The target is a bacterial sce7726 family protein, or possibly one domain of it: MKSLYNYLKKSYRNEYFYKNTILNKLLRGRHSINTTTALSEMPIGKSIADFILLNGKGVVYEIKTELDKLDRLDNQINDYYEVFNYVVVITNDKHLNKVMARYKDTTVGILVLTTRNTLSEVQKPKENNSLLNTKAMYNFLRKEERKRVIAQNHM

The starting design is an 81-residue minibinder: MSLFDFFRLLGNAGSSKEYLELLKELKKYMEKEGFDKKTIKKVEEMIKKAKEAVKKGEEVNASDMVNVYTAVLIAYLRMQQ

Here is the predicted structure of the unmutated complex.
Amino acid sequence: MKSLYNYLKKSYRNEYFYKNTILNKLLRGRHSINTTTALSEMPIGKSIADFILLNGKGVVYEIKTELDKLDRLDNQINDYYEVFNYVVVITNDKHLNKVMARYKDTTVGILVLTTRNTLSEVQKPKENNSLLNTKAMYNFLRKEERKRVIAQNHM
Amino acid sequence: MSLFDFFRLLGNAGSSKEYLELLKELKKYMEKEGFDKKTIKKVEEMIKKAKEAVKKGEEVNASDMVNVYTAVLIAYLRMQQ
Repeated sequence: MKSLYNYLKKSYRNEYFYKNTILNKLLRGRHSINTTTALSEMPIGKSIADFILLNGKGVVYEIKTELDKLDRLDNQINDYYEVFNYVVVITNDKHLNKVMARYKDTTVGILVLTTRNTLSEVQKPKENNSLLNTKAMYNFLRKEERKRVIAQNHM
Repeated sequence: MSLFDFFRLLGNAGSSKEYLELLKELKKYMEKEGFDKKTIKKVEEMIKKAKEAVKKGEEVNASDMVNVYTAVLIAYLRMQQ
């Protein structure tokens, strides 16, 4: 039990650093820190978005690590398009072929975190309004408010 | 009435006419709450488009709805910091 607990804690901490490294690269290279609002681990529908970057428009970033399975990715992307019209998948070399097979020539943006630790754009995201759902939009605002209040009180 | 109440009502609007009236009330709320004028101007532009949709008997454009929603969301979140 202690070894399983320590493994799970280390794996969560490593994923946390991995995702925050990617966030920093997005903010420094592709967005402006001073004009961009970032939300992390944000519920959208039945899914949890890794990052939502807001600067004139809203872009949802979903990060798939080498350990992740892609089984839920279609459902996640559909949930995100109910609220935001830009979605980007950030993948790695292990999953790139599967991600490309599913989303090449779609509206979904595709970035790869290379072995040299750089973000490479494989496919630029396009606007997609086809799944927008006004009820999902207001539910997102409710969930964002609740999460922010809980985080403030947890201090 | 809160910002969330406005978006809930906007999401349940049954016609472009109902949507237009809700946008007008949202603008009044945003002016009272001290939203910046760039954001209020975007709501005003959406009111103009909604008036055109009402005249034509059409629904409001989904892309325009997302753009207004995103702009108001951004302004709201900045006010919470």

The target's site has a helical face carrying Thr134, Met137, Tyr138, Phe140, Leu141, Arg142, Glu144 and Arg148. Beside it lie the strand residues Leu39 and Leu54, Val83 from another helix, and loops bearing Lys57, Phe84, Asn129 and Leu132. The binder meets this surface with its first and fourth helices. All structures and binding effects described here are predicted by computation and have not been measured. Each step tests a swap in the incumbent, the best design so far.

The first step changes Thr70 to Glu in the binder's fourth helix, where the threonine rests against the target's Lys57. Predicted affinity is lower, and the starting design stays. The variant cannot be placed reliably on the target. Despite the nearby lysine, a longer, charged side chain may be hard to accommodate here.

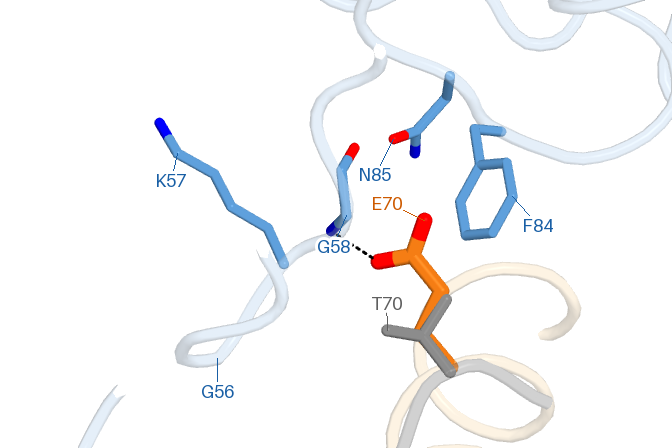
Thr70 to Glu near the target's Lys57, Phe84 and Asn85, with the old side chain gray, the new one orange and target residues blue. Dashes in these pictures mark polar contacts in a single prediction; some don't hold up in repeat predictions, and the text doesn't count them.

One turn earlier on that helix, Val66 touches the target's Asn85 and Leu132, and the next swap is Val66 to Asn. Predicted binding is much stronger, and this design becomes the incumbent. Asn66 keeps the Leu132 contact while the binder shifts. Its Leu3 reaches the target's Leu141, Phe7 reaches Met137, and Asn67 forms a hydrogen bond to Asn129. Meanwhile the binder's Phe4 leaves Leu141 and Glu145, and Gly11 loses its backbone bond to Thr134. A small amide probably suits this polar loop edge, and the benefit may come from reseating the whole binder.

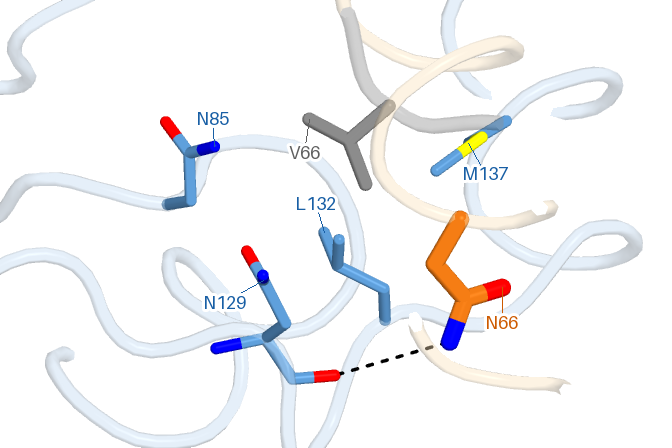
Val66 to Asn, with the target's Asn85, Asn129, Leu132 and Met137.

In the binder's first helix, Arg8 lies against the target's Tyr138. With Arg8 to Ala, predicted affinity decreases sharply, so arginine stays. Alanine hardly reaches the ring, and the binder's Leu73 loses the target's Phe140, although Phe4 regains Leu141 and Glu145. The position seems to need enough side chain to cover the tyrosine.

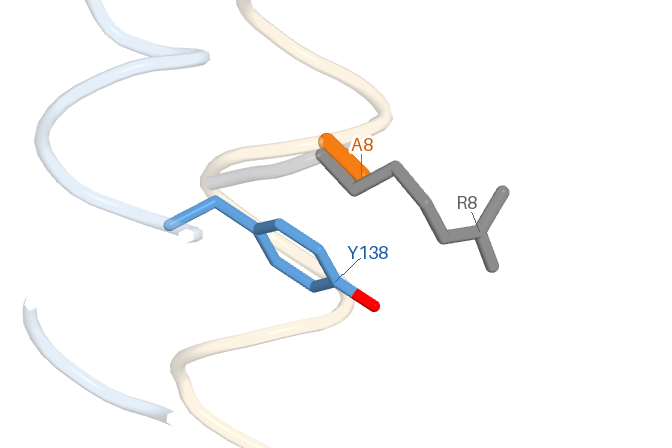
Arg8 to Ala beside the target's Tyr138.

Next comes Asn67 to Gln, at the fourth-helix residue that touches and hydrogen-bonds to the target's Asn129. The variant is superior by the score and takes over as incumbent. Glutamine preserves both interactions, and the binder's Thr70 now also touches the target's Leu132. The extra methylene may let the amide hold its partner while the helix settles closer to the loop.

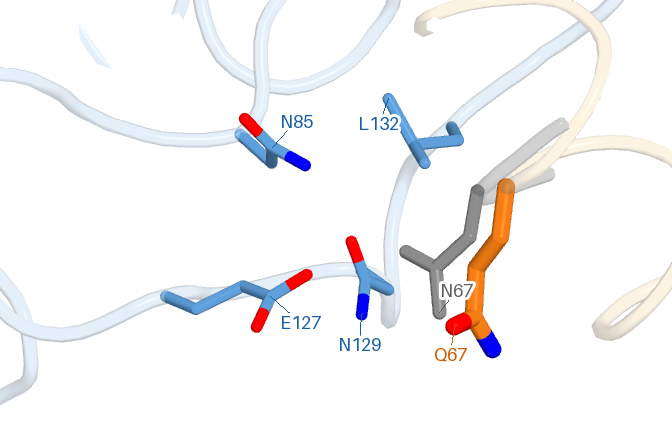
Asn67 to Gln, with the target's Asn85, Glu127, Asn129 and Leu132.

Farther along the fourth helix, Leu77 nestles among the target's Leu39, Leu54, Phe84, Phe140 and Glu144. Changing Leu77 to Val makes predicted binding far weaker, and the swap is dropped. No dependable bound arrangement emerges. Valine is shorter and branches next to the backbone, so it probably leaves this largely hydrophobic pocket underfilled.

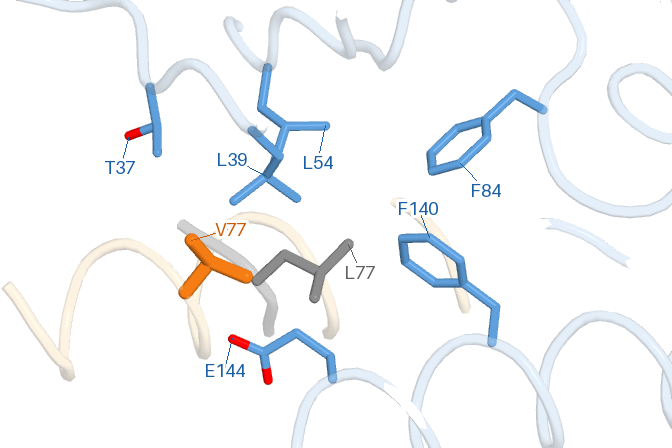
Leu77 to Val amid the target's Leu39, Leu54, Phe84, Phe140 and Glu144.

The following step tries Thr70 to Val. In the incumbent, this threonine hydrogen-bonds to the backbone of the target's Val83 and leans on Leu132. Predicted affinity is much lower, so threonine remains. The binder moves, putting valine against the target's Lys57 and Phe84. Its Asn66 trades the incumbent's hydrogen bonds to Thr134 and the Leu132 backbone for one to the Val83 backbone, and Leu3 leaves Leu141. Valine has nearly threonine's shape but no hydroxyl. Taken with the glutamate result, this suggests a need for a small, neutral hydrogen-bond donor.

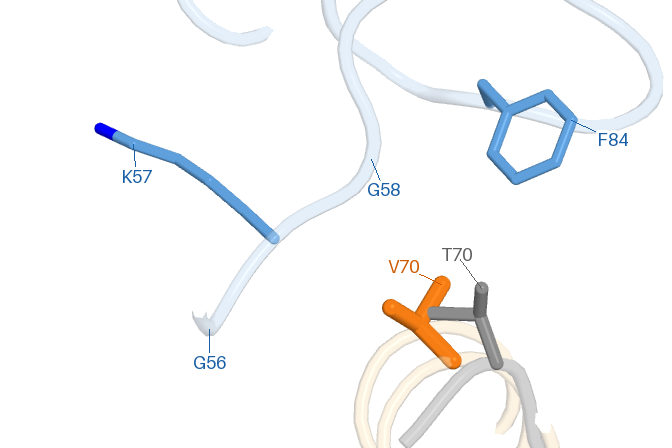
Thr70 to Val near the target's Gly56, Lys57, Gly58 and Phe84, with the old binder overlaid on the new pose.

At the end of the fourth helix, Gln80 sits against the target's Arg148. Swapping Gln80 to Lys leaves predicted affinity about level, and the incumbent stands. Lysine keeps the contact, and the binder's Gln81 gains a hydrogen bond to the target's Glu144. This edge position may be open enough for the like charges to stay apart.

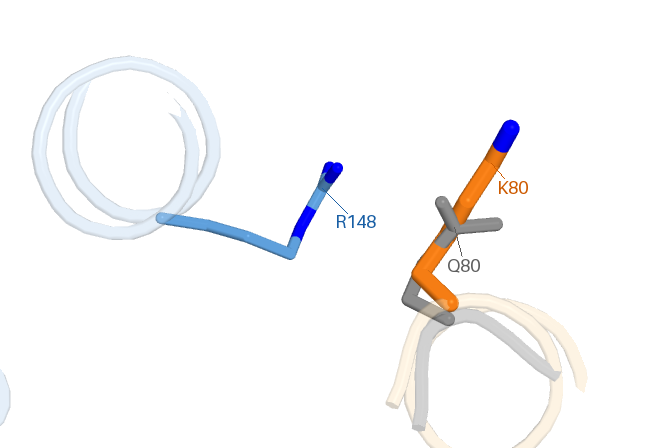
Gln80 to Lys beside the target's Arg148.

Gln67 to Glu puts a charge on the binder residue bonded to the target's Asn129. The two designs are comparable by the score, and glutamine is retained. Glutamate still touches and bonds to Asn129, but lies near the target's negatively charged Glu127. Keeping the reach and the bond appears to matter more than that repulsion.

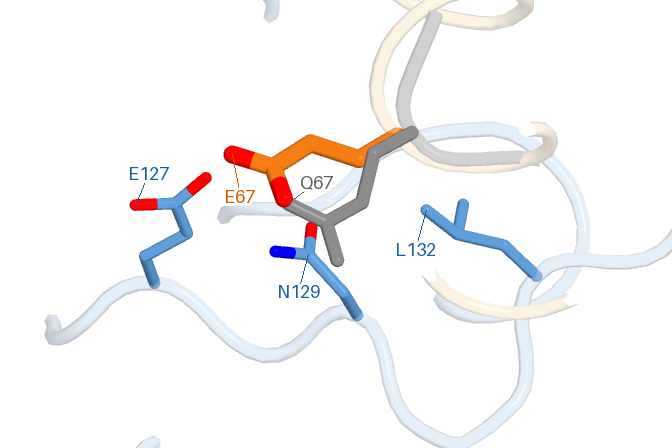
Gln67 to Glu, with the target's Glu127, Asn129 and Leu132.

Near the start of the first helix, Leu3 contacts the target's Leu141. After the swap of Leu3 to Lys, predicted affinity decreases steeply, and leucine stays. The modelling cannot settle on a trustworthy complex. Lysine likely spoils a hydrophobic contact while bringing positive charge toward the target's basic Arg142, Lys143 and Arg146.

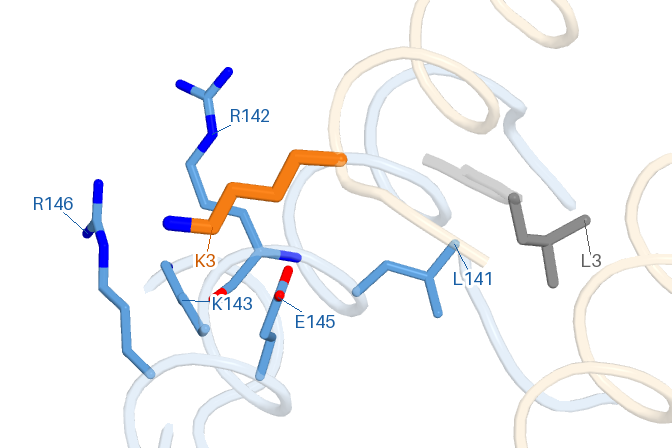
Leu3 to Lys near the target's Leu141, Arg142, Lys143 and Arg146, with the variant overlaid on the earlier design's pose.

Its neighbour Phe4 lies across the target's Tyr138 and Arg142, and this step changes Phe4 to Gln. The variant is far inferior by the score and is set aside. Glutamine touches Leu141 instead. The fourth helix also suffers, as Asn66 loses its bond to the target's Thr134, Gln67 its bond to Asn129, and Thr70 its contact with Leu132. In this design, losing the ring seems to unsettle distant loop contacts.

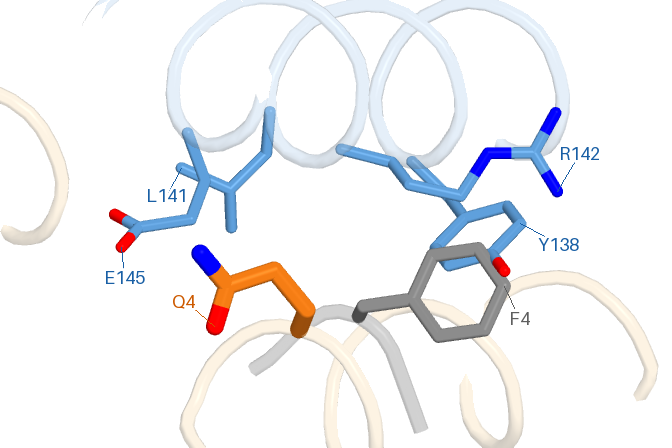
Phe4 to Gln, with the target's Tyr138, Leu141, Arg142 and Glu145.

Back on the fourth helix, Tyr69 presses on the target's Thr134 and Met137. With Tyr69 to Leu, predicted affinity increases, giving a new incumbent. Leucine only grazes those residues, while the binder's Asn66 gains contact with Met137. Leucine's own contacts do not explain the gain, but removing a bulky ring may let its neighbours fit better.

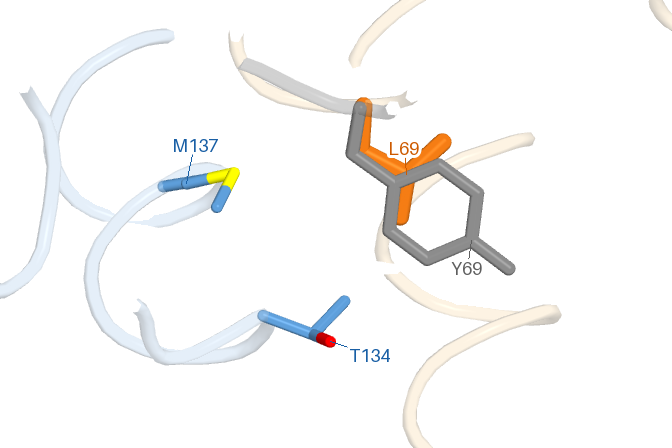
Tyr69 to Leu beside the target's Thr134 and Met137.

Phe4, still against the target's Tyr138 and Arg142, is the subject of the next swap, Phe4 to Leu. Predicted binding is essentially unchanged, so phenylalanine stays. Leucine keeps both partners and picks up Leu141, which the binder's Phe7 gives up. The binder's Asn66 gains a bond to the Thr134 backbone, Leu69 closes on Thr134, and Leu73 reaches Met137. An aromatic ring appears dispensable in this design.

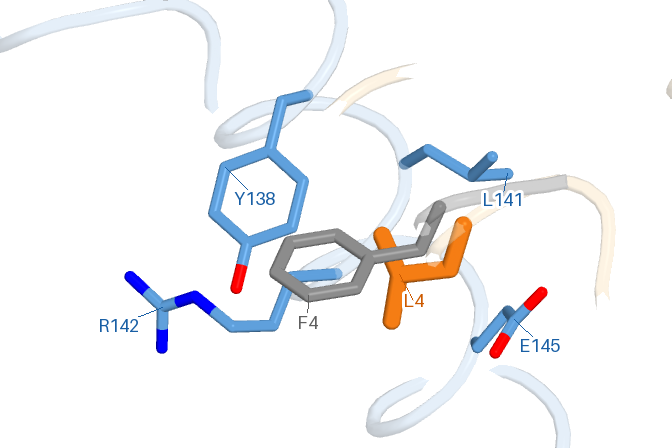
Phe4 to Leu, with the target's Tyr138, Leu141, Arg142 and Glu145.

Arg8 to His alters the other first-helix residue just tested against Tyr138 alone, replacing the arginine that lies on that target ring. Predicted affinity holds steady, and the incumbent is kept. Histidine maintains the contact that alanine could scarcely make, which suggests that coverage counts for more than a full positive charge.

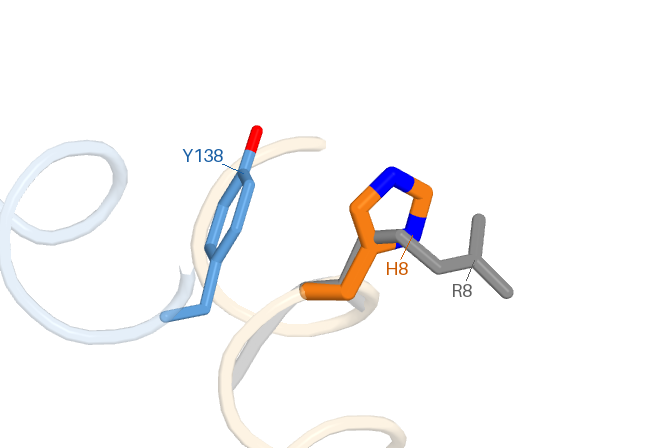
Arg8 to His beside the target's Tyr138.

On the fourth helix, Arg78 touches the target's Leu54 and hydrogen-bonds to the backbone of Thr35. Arg78 to Gln is neither superior nor inferior by the score, and is not carried forward. Glutamine preserves those interactions and adds bonds to the backbones of Leu54 and Gly56. These may do little more than replace bonds to water.

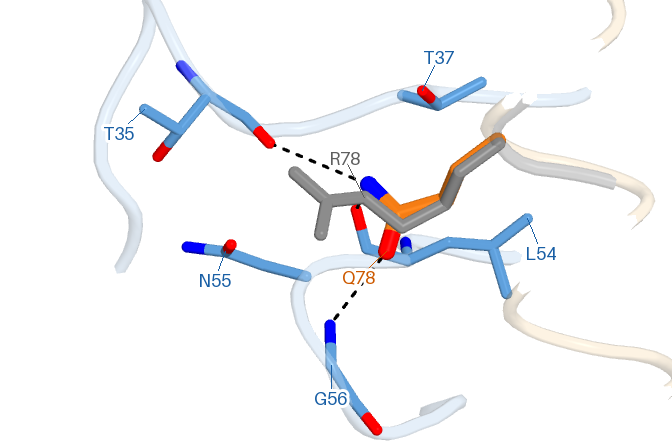
Arg78 to Gln, with the target's Thr35, Leu54, Asn55 and Gly56.

Phe4 to Gln now returns in the incumbent carrying Leu69, again replacing the ring that covers the target's Tyr138 and Arg142. Predicted binding is about as strong as before, and phenylalanine remains. Glutamine touches Leu141, Arg142 and Glu145, hydrogen-bonding to the last. The fourth helix gains the same contacts with Thr134 and Met137 as it did with Leu4. Only position 69 distinguishes this from the earlier glutamine variant, so leucine there apparently makes the interface more forgiving.

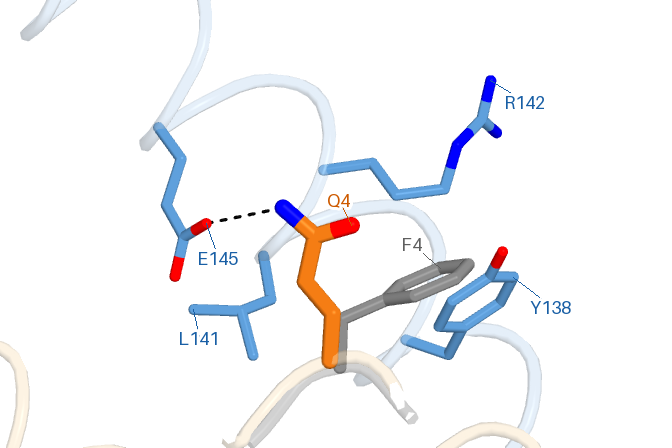
Phe4 to Gln in the Leu69 design, with the target's Tyr138, Leu141, Arg142 and Glu145.

The binder's terminal loop residue, Gln81, touches the target's Thr37. Changing Gln81 to Met makes no clear difference to predicted affinity, and the incumbent stands. Methionine makes the same contact, and a flexible chain end probably contributes little either way.

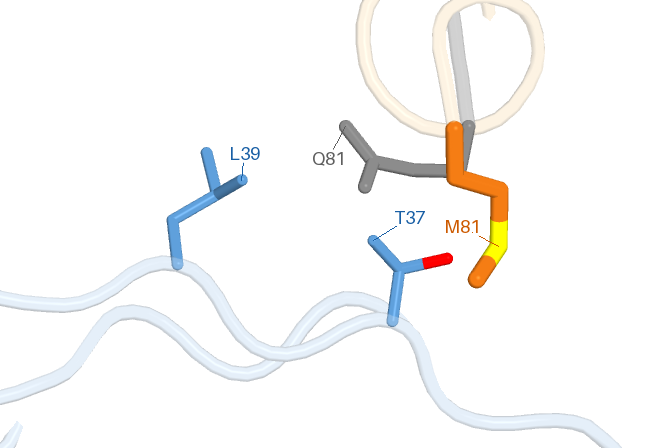
Gln81 to Met near the target's Thr37 and Leu39.

Leu3 to Met exchanges the first-helix residue resting on the target's Leu141. The variant roughly matches the incumbent by the score and is not adopted. Methionine only brushes Leu141. The binder's Leu69 and Leu73 gain Thr134 and Met137 respectively, while Asn66 loses Met137, Tyr76 its bond to Arg148, and Leu77 its contact with Leu39. Set beside lysine, this suggests that staying uncharged and hydrophobic matters more here than a close fit.

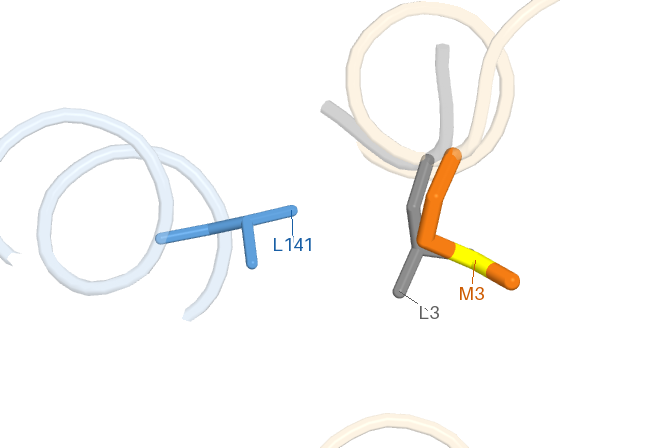
Leu3 to Met beside the target's Leu141.

The best design overall combines Val66 to Asn, Asn67 to Gln and Tyr69 to Leu. Its predicted binding is far stronger than the starting design's, and its interface is modelled with confidence.

Its sequence is: MSLFDFFRLLGNAGSSKEYLELLKELKKYMEKEGFDKKTIKKVEEMIKKAKEAVKKGEEVNASDMNQVLTAVLIAYLRMQQ

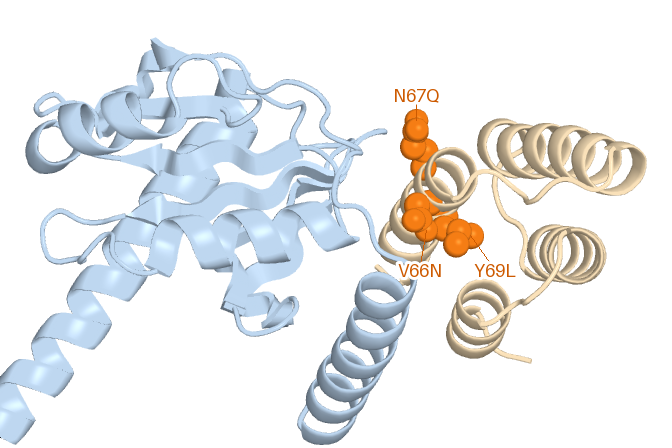
The final complex, with the target pale blue, the binder pale orange and the side chains that differ from the start as orange spheres.

The predictions favor a fourth helix that pairs hydrophobic anchoring with well-placed polar groups. The binder's Leu77 fills the pocket around the target's Leu39, Leu54, Phe84 and Phe140, supported by Leu73 and Ile74, which are untested. Toward the loops, Asn66 bonds to Thr134 and the Leu132 backbone, Gln67 or glutamate reaches Asn129, and Thr70 bonds to the Val83 backbone. Leucine is preferred to tyrosine at binder position 69.

On the first helix, where the untested Phe7 spans the target's Met137, Tyr138 and Leu141, the predictions favor a hydrophobic residue at position 3 and one large enough to cover Tyr138 at position 8. Position 4 accepts leucine or glutamine when Leu69 is present, and positions 78, 80 and 81 tolerate the swaps tried. The changes to avoid, by these predictions, are shortening Leu77, removing the hydroxyl of Thr70 or putting a charge there, placing lysine at position 3, trimming position 8 to alanine, and pairing Gln4 with Tyr69.